# Designing a minibinder against a DinB superfamily protein

The target is a DinB superfamily protein from Actinomycetota.

Target sequence: MTWITPEPPNDGLAPDTGDIRLILQGYLDHYRLTLLRICAGLNAEQLALRPVAPSTLSLLGLVRHMTNVERTWFRIRAAGEDVAPLFTTTDEDFDDLDTASAQQAISDLPAEWARCDAAVKNLPLDHIVDVRGQEVSLASIYIHLIEEWARHAGHADLIRQSIDGVTGR

Starting binder: SSFFFFSSFSSFLGSFDEEELEEMQSFLDDLESQGLSDSEAYARIEEHAKSPDELFFLIMYAMARRRR

Predicted complex (target, then binder):
Amino acid sequence: MTWITPEPPNDGLAPDTGDIRLILQGYLDHYRLTLLRICAGLNAEQLALRPVAPSTLSLLGLVRHMTNVERTWFRIRAAGEDVAPLFTTTDEDFDDLDTASAQQAISDLPAEWARCDAAVKNLPLDHIVDVRGQEVSLASIYIHLIEEWARHAGHADLIRQSIDGVTGR
Amino acid sequence: SSFFFFSSFSSFLGSFDEEELEEMQSFLDDLESQGLSDSEAYARIEEHAKSPDELFFLIMYAMARRRR
Repeated sequence: MTWITPEPPNDGLAPDTGDIRLILQGYLDHYRLTLLRICAGLNAEQLALRPVAPSTLSLLGLVRHMTNVERTWFRIRAAGEDVAPLFTTTDEDFDDLDTASAQQAISDLPAEWARCDAAVKNLPLDHIVDVRGQEVSLASIYIHLIEEWARHAGHADLIRQSIDGVTGR
Repeated sequence: SSFFFFSSFSSFLGSFDEEELEEMQSFLDDLESQGLSDSEAYARIEEHAKSPDELFFLIMYAMARRRR
């Protein structure tokens, strides 16, 4: 009857040896899927809950936030694509929640992953871009994204537990 | 030991029946046969998907196929 967040496919562990590009991609993908796994089974209203006062963090906000973070770093900055960021004002991703759009936000996130992966596929890890006057390599962008995903996965774990007691996703 | 693996999409059984899943897999097979770039393939999936849940399924399965 009411929509619930779909369960994502299981992933394997990230590679521990071999090509550094594959290792980075594997860790990125692991944490990408972790957020969706934490969201799985919840309805739109549950995704919008802010259960850890005084924080305004919600699972839906994290989905929206990380969709924009991925677009910004991989597509706009690394690949130089002429696309707009999804959100332009501070905390917009967490403040303008619309539960009617939750289903679309959940599907938009992996669609953004696909676009991001395609955008950087042919760039080498030592590809350099300028970000506000600082040289940044694609390798460092991968590491930054893995760090940010992992940090937000920790936030998401606590938010999910606060909603319905589920842990270990 | 550590590849990105997709298990069976059994979690989608409540959203899609077996025939629908087979049709989506057939669409991905046809798309793959066309030799498209990743960007072209993902654009075609976005145009084809009939719902956000279908987009979710198709995108994630396509990403797994194209990493092989």

All structures and binding effects here are computed estimates that only experiments could confirm.

## Variant 1: L55Q/I59V

Would L55Q/I59V tighten or loosen the predicted grip on the target?

Result: Tighten it, and this variant becomes the parent. In the binder's fourth helix, Leu55 rests against target Ser107, whereas polar Gln55 hydrogen-bonds to it. The smaller Val59 keeps Ile59's contacts with target Pro110 and Ala111 but gives up Ala114. The backbone of binder Pro52 also gains a hydrogen bond to Ser107. Neither substitution can be credited alone.

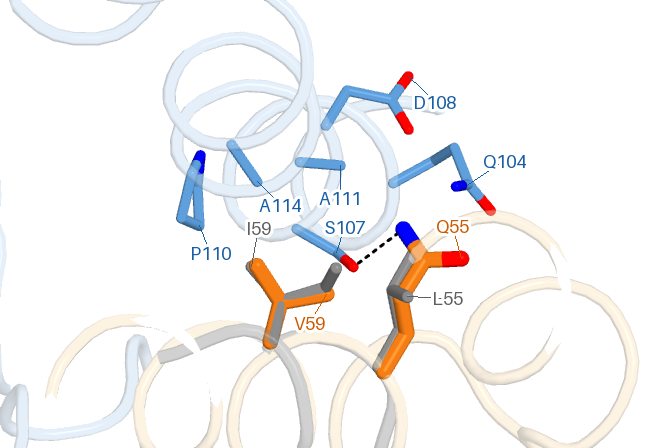
L55Q/I59V near target Ser107, Pro110 and Ala111, with old side chains gray, new ones orange and target residues blue. These views use one predicted model apiece and draw its polar contacts as dashes; a bond that most other predictions lack is treated as absent in the text.

## Variant 2: F56A

What is F56A predicted to do to the interaction?

Result: It loosens it greatly, and no reliable binding pose emerges. The parent's Phe56, in the fourth helix, nestles among target Pro6, Pro8, Leu36, Ile106, Ser107 and Pro110. Alanine's methyl group probably leaves this largely hydrophobic pocket empty.

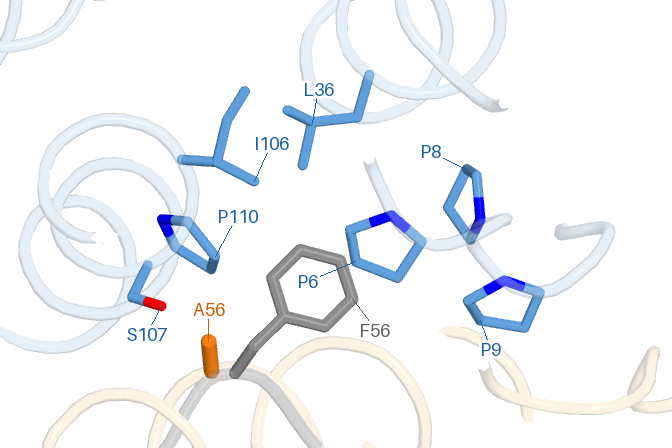
F56A among target Pro6, Pro8, Leu36, Ile106 and Pro110.

## Variant 3: F4L/V59L

How would F4L/V59L change the binder's modelled engagement?

Result: It weakens engagement sharply. In the first helix, Leu4 reaches target Asn10, where the parent's Phe4 has no consistent partner. Leu59 keeps target Ala111 but loses Pro110. That loss is a plausible cause, though the pair does not separate the effects.

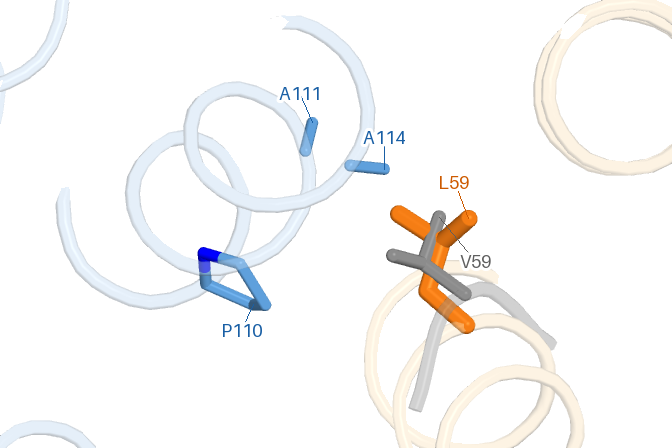
V59L beside target Pro110, Ala111 and Ala114.

## Variant 4: A43S

Is predicted binding up, down or flat after A43S?

Result: Flat, so the parent stays. Ala43, in the binder's third helix, only grazes target Arg115. Ser43 hydrogen-bonds to that arginine, as does binder Ser39, while binder Tyr61 loses target Pro9. The new bonds may do little more than replace bonds to water.

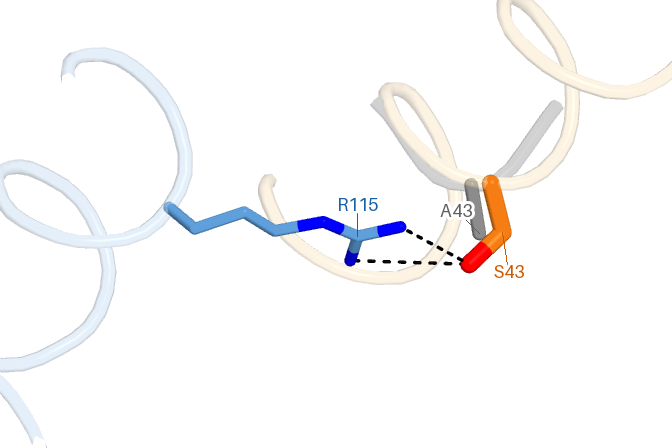
A43S next to target Arg115.

## Variant 5: F4Y/Y42A

Is F4Y/Y42A worth pursuing for binding?

Result: No, it is predicted to bind far worse. Neither residue at binder position 4 holds a steady contact. In the third helix, Tyr42 lies against target Ala114, while Ala42 merely brushes Ala114 and Arg115. Binder Met63 also loses Ala114. Removing the ring is the likelier culprit, although it is not tested alone here.

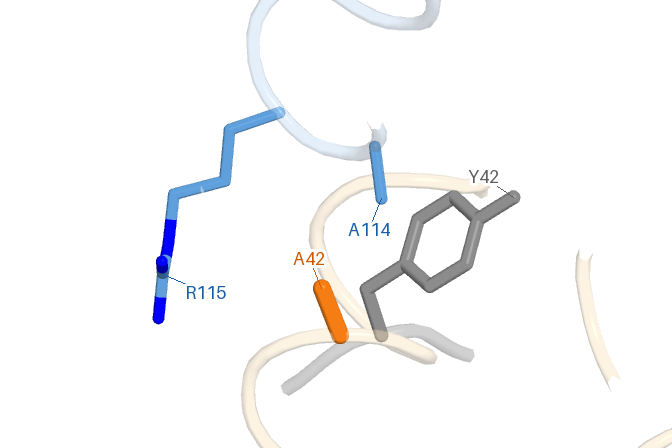
Y42A facing target Ala114 and Arg115.

## Variant 6: P52D

Would P52D tighten or loosen the modelled grip?

Result: Loosen it, by a wide margin. Like Pro52, Asp52 sits against target Gln103 and Gln104 and hydrogen-bonds to Ser107. However, binder Gln55 loses its bond to Ser107, and the backbone of binder Ser39 loses its bond to Arg115. Proline's rigid ring may set the start of the fourth helix in a way that supports these contacts.

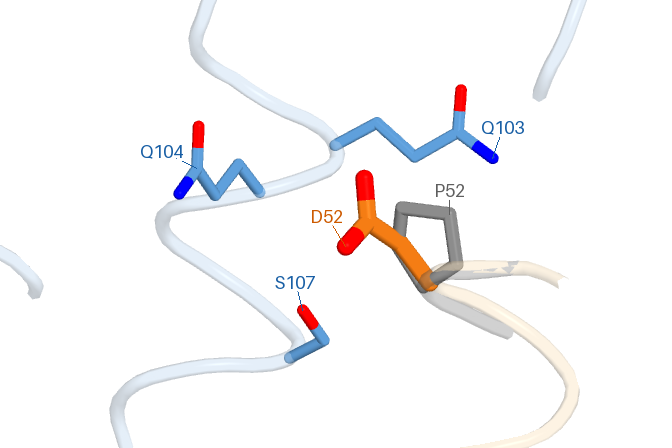
P52D beside target Gln103, Gln104 and Ser107.

## Variant 7: M60V

What does M60V do to the computed interaction?

Result: It loosens it severely. From the fourth helix, Met60 reaches target Pro9, Leu36, Pro110 and Trp113. Val60 retains only the prolines, so it seems too short to fill this hydrophobic hollow.

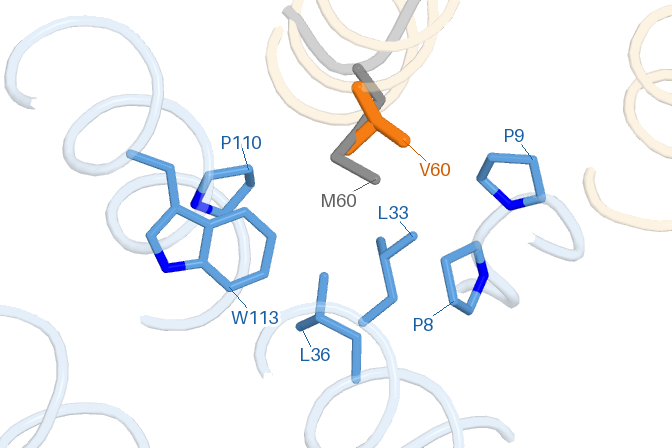
M60V amid target Pro9, Leu36, Pro110 and Trp113.

## Variant 8: E46R/M60R

How would E46R/M60R change predicted engagement?

Result: It weakens engagement drastically, leaving no trustworthy pose. The parent's Glu46, in the third helix, forms a salt bridge with target Arg115, which an arginine would be expected to repel. Arg60 brings charge to a site where methionine meets hydrophobic residues. Either could be responsible.

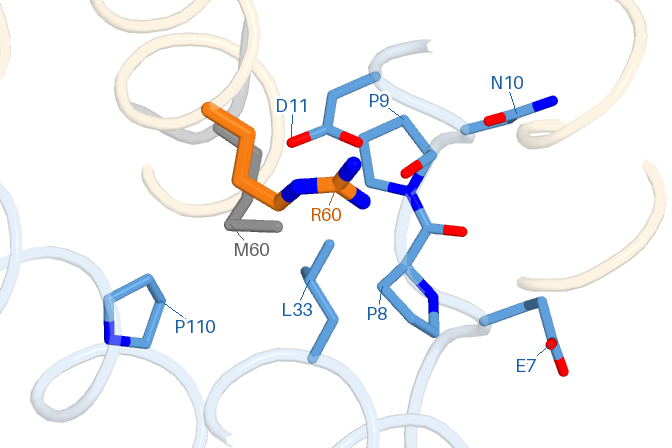
M60R, laid onto the parent's pose, near target Pro8, Pro9, Leu33 and Pro110.

## Variant 9: V59N

After V59N, is modelled binding up, down or flat?

Result: Down. Asn59 still meets target Pro110 and Ala111, but the binder shifts. Its Tyr42 gains Ala118 and Met60 gains Pro8, while Tyr61 loses Pro9 and Met63 loses Ala114. A polar amide probably suits this nonpolar patch less well than valine does.

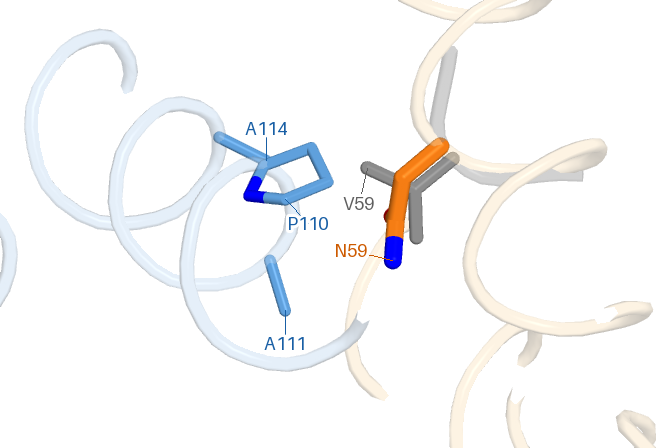
V59N against target Pro110 and Ala111.

## Variant 10: V59L

Is V59L on its own worth pursuing?

Result: No, expected binding is much worse. As in variant 3, Leu59 touches target Ala111 but not Pro110, and the binder's Ser39 loses its backbone bond to Arg115. This substitution alone is enough for a large drop. Leucine branches farther from the backbone than valine, and that shape probably fits poorly here.

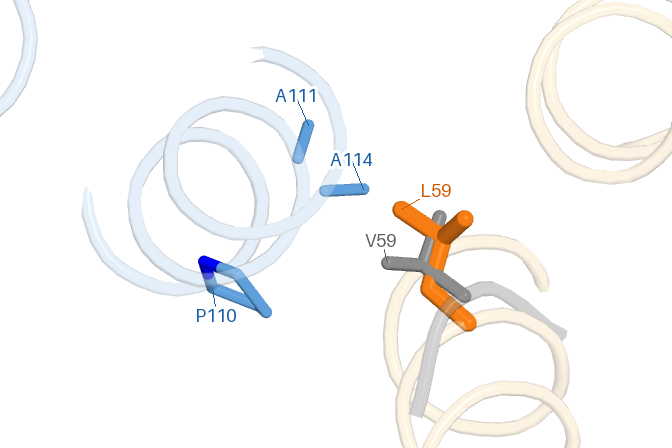
V59L near target Pro110, Ala111 and Ala114.

## Variant 11: F12R

Would F12R tighten or loosen the computed grip?

Result: Tighten it, making this the new parent. Position 12 lies in a binder loop, and neither phenylalanine nor arginine there keeps any contact with the target. Elsewhere, binder Asp53 gains a hydrogen bond to target Gln103. The effect appears indirect, and the contacts do not reveal how it arises.

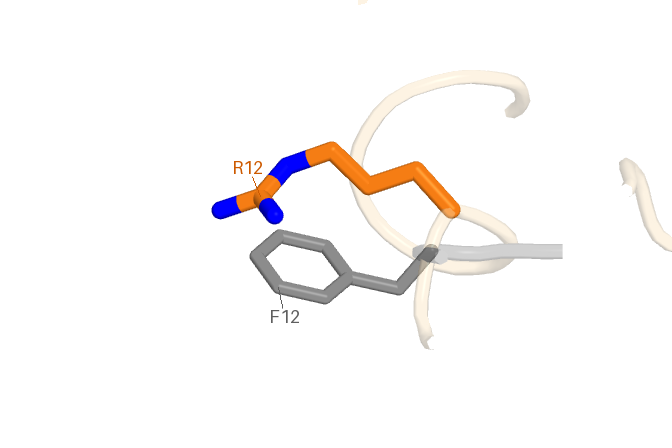
F12R, with no target residue close enough to be drawn.

## Variant 12: L13F/M60L

What is L13F/M60L expected to do to the interaction?

Result: Nothing notable; the interaction holds and the parent is kept. In the loop, Phe13 skims target Thr5 and Glu7, where Leu13 has no lasting contact. Leu60 trades target Leu36 for Pro8 while keeping Pro9, Pro110 and Trp113. Unlike valine, leucine seems long enough to stand in for methionine, at least in this pairing.

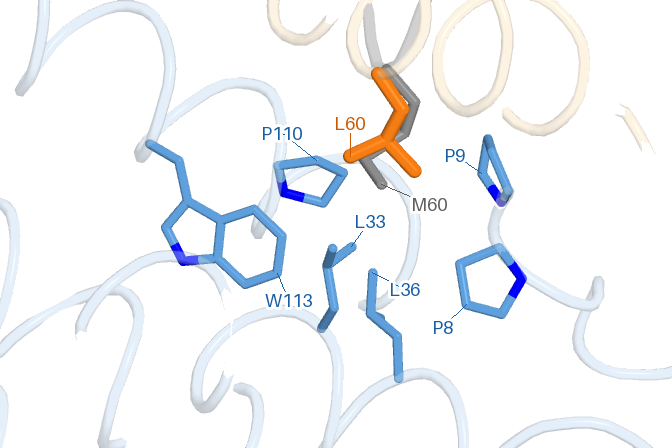
M60L among target Pro8, Pro9, Leu36, Pro110 and Trp113.

## Variant 13: Y42V

How would Y42V change the binder's computed engagement?

Result: It weakens engagement. Val42 meets target Ala111 and Arg115 instead of Ala114. Binder Gln55 gains hydrogen bonds to Asp108 and the Ser107 backbone, but binder Asp38 loses its salt bridge to Lys121, and the backbone bonds from Ser39 and Pro52 disappear. A small branched side chain apparently cannot seat the third helix as the ring does.

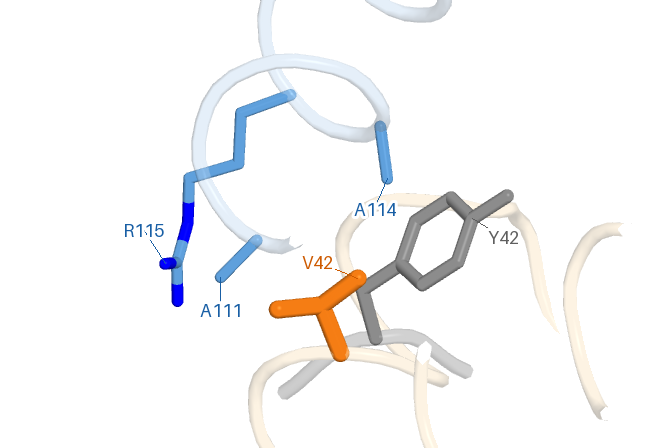
Y42V beside target Ala111, Ala114 and Arg115.

## Variant 14: P52Q/F57M

Up, down or flat: where does predicted binding go with P52Q/F57M?

Result: Far down. Gln52 hydrogen-bonds to target Gln104 in place of Pro52's backbone bond to Ser107, and binder Gln55 also loses its bond to Ser107. In the fourth helix, Phe57 covers target Pro6 and Pro9, but Met57 holds only Pro9. The pattern echoes P52D, though either substitution may contribute.

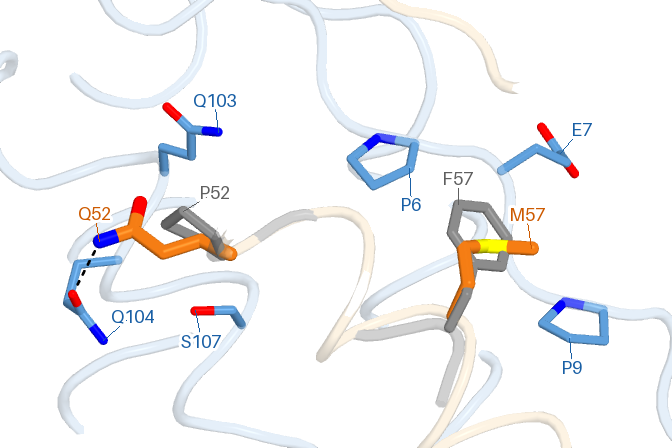
P52Q/F57M near target Pro6, Pro9, Gln103, Gln104 and Ser107.

## Variant 15: S11P/A43D

Is S11P/A43D worth pursuing for binding?

Result: Yes, it is predicted to bind better and becomes the parent. Loop position 11 has no stable target contact as serine or proline. Asp43 turns alanine's glancing touch on target Arg115 into a salt bridge, alongside that of binder Glu46. Since neutral serine brought no gain, charge may be what helps, but a contribution from Pro11 cannot be excluded.

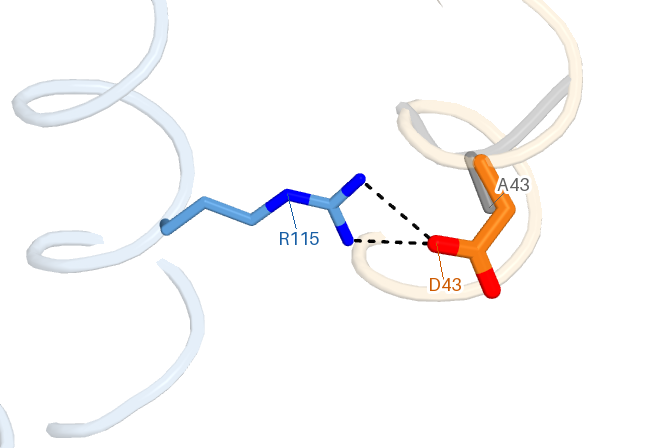
A43D next to target Arg115.

## Variant 16: M63F

Would M63F tighten or loosen the expected grip?

Result: Loosen it. Met63, in the fourth helix, lies against target Trp113 and Ala114. Phe63 keeps both and also reaches Asp29 and Asp117, the salt-bridge partners of binder Arg67. The rigid ring may crowd these acidic groups or shield them from water, so extra contact need not help.

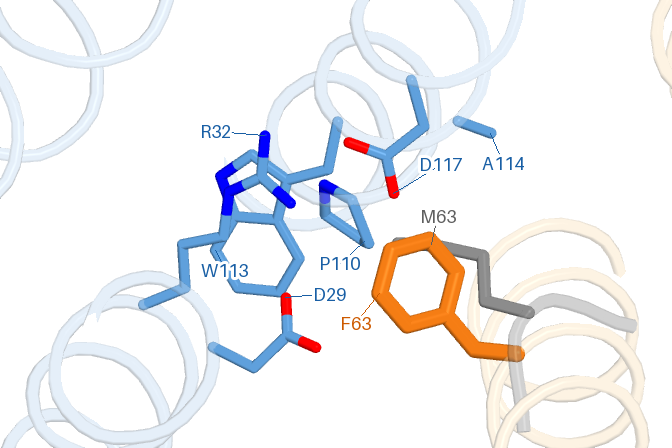
M63F among target Asp29, Trp113, Ala114 and Asp117.

## Variant 17: S7R/Y42I

What does S7R/Y42I do to the modelled interaction?

Result: It loosens it greatly. Position 7, in the first helix, makes no steady contact before or after. Ile42 keeps target Ala114 and adds Arg115, yet the backbone bonds from binder Ser39 and Pro52 vanish, as with valine, and binder Phe57 loses Pro9. Losing the ring is again suspect, though Arg7 may share the blame.

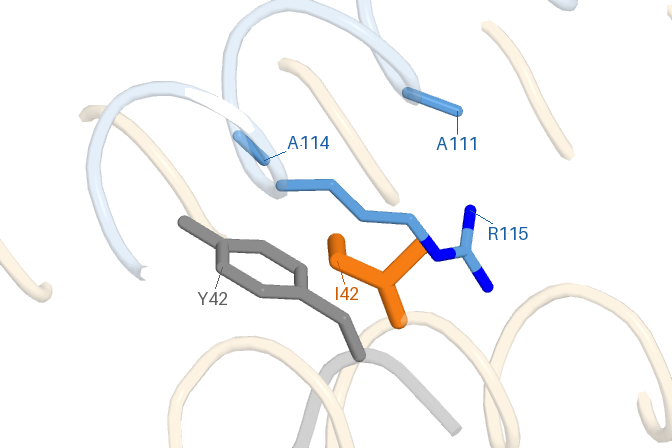
Y42I facing target Ala111, Ala114 and Arg115.

## Variant 18: Y42F

How would Y42F change predicted engagement?

Result: It leaves engagement about the same, and the parent stays. Phe42 rests on target Ala114 just as Tyr42 does. Together with the other substitutions here, this suggests that the aromatic ring matters and the hydroxyl is dispensable.

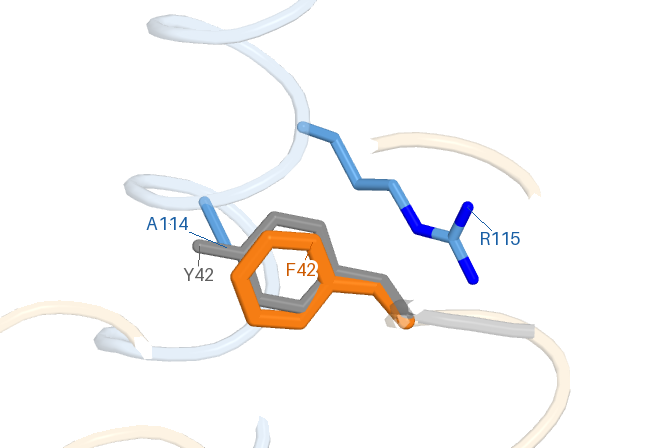
Y42F beside target Ala114 and Arg115.

## The final design

The best design is variant 15, carrying S11P/F12R/A43D/L55Q/I59V. It is predicted to bind far better than the starting binder, with a confidently modelled interface.

Final binder: SSFFFFSSFSPRLGSFDEEELEEMQSFLDDLESQGLSDSEAYDRIEEHAKSPDEQFFLVMYAMARRRR

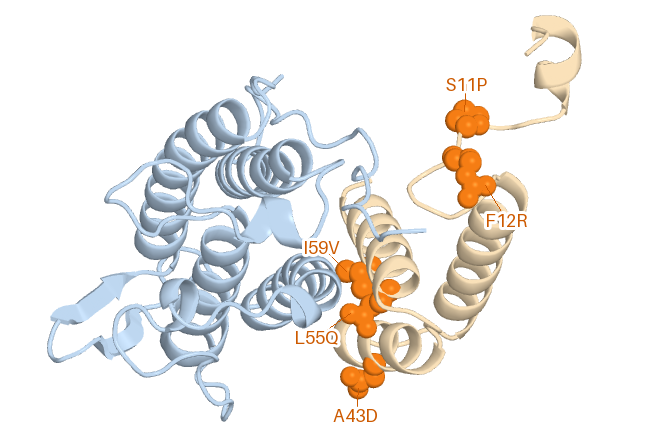
The final complex, with the target pale blue, the binder pale orange and side chains that differ from the start as orange spheres.

## What this target wants

The predictions favor a hydrophobic core on the binder's fourth helix. Phe56 fills the pocket around target Leu36, Ile106 and Pro110. Position 60 needs enough reach to meet Trp113, as methionine or apparently leucine has. Compact valine suits position 59 against Pro110, and flexible methionine suits 63. On the third helix, position 42 prefers an aromatic ring over Ala114.

Around that core, the favored design keeps Pro52 and Gln55 bonded to target Ser107, and Asp53 bonded to Trp3 and Gln103. It pairs opposite charges: binder Asp43 and Glu46 with Arg115, Asp38 with Lys121, and Arg67 with Asp29 and Asp117. Arg12 helps without a steady target contact.

The predictions argue against shrinking positions 56 or 60, replacing Pro52, leucine or asparagine at 59, phenylalanine at 63, and nonaromatic residues at 42. Arginines at 46 and 60, tested only together, are also disfavored.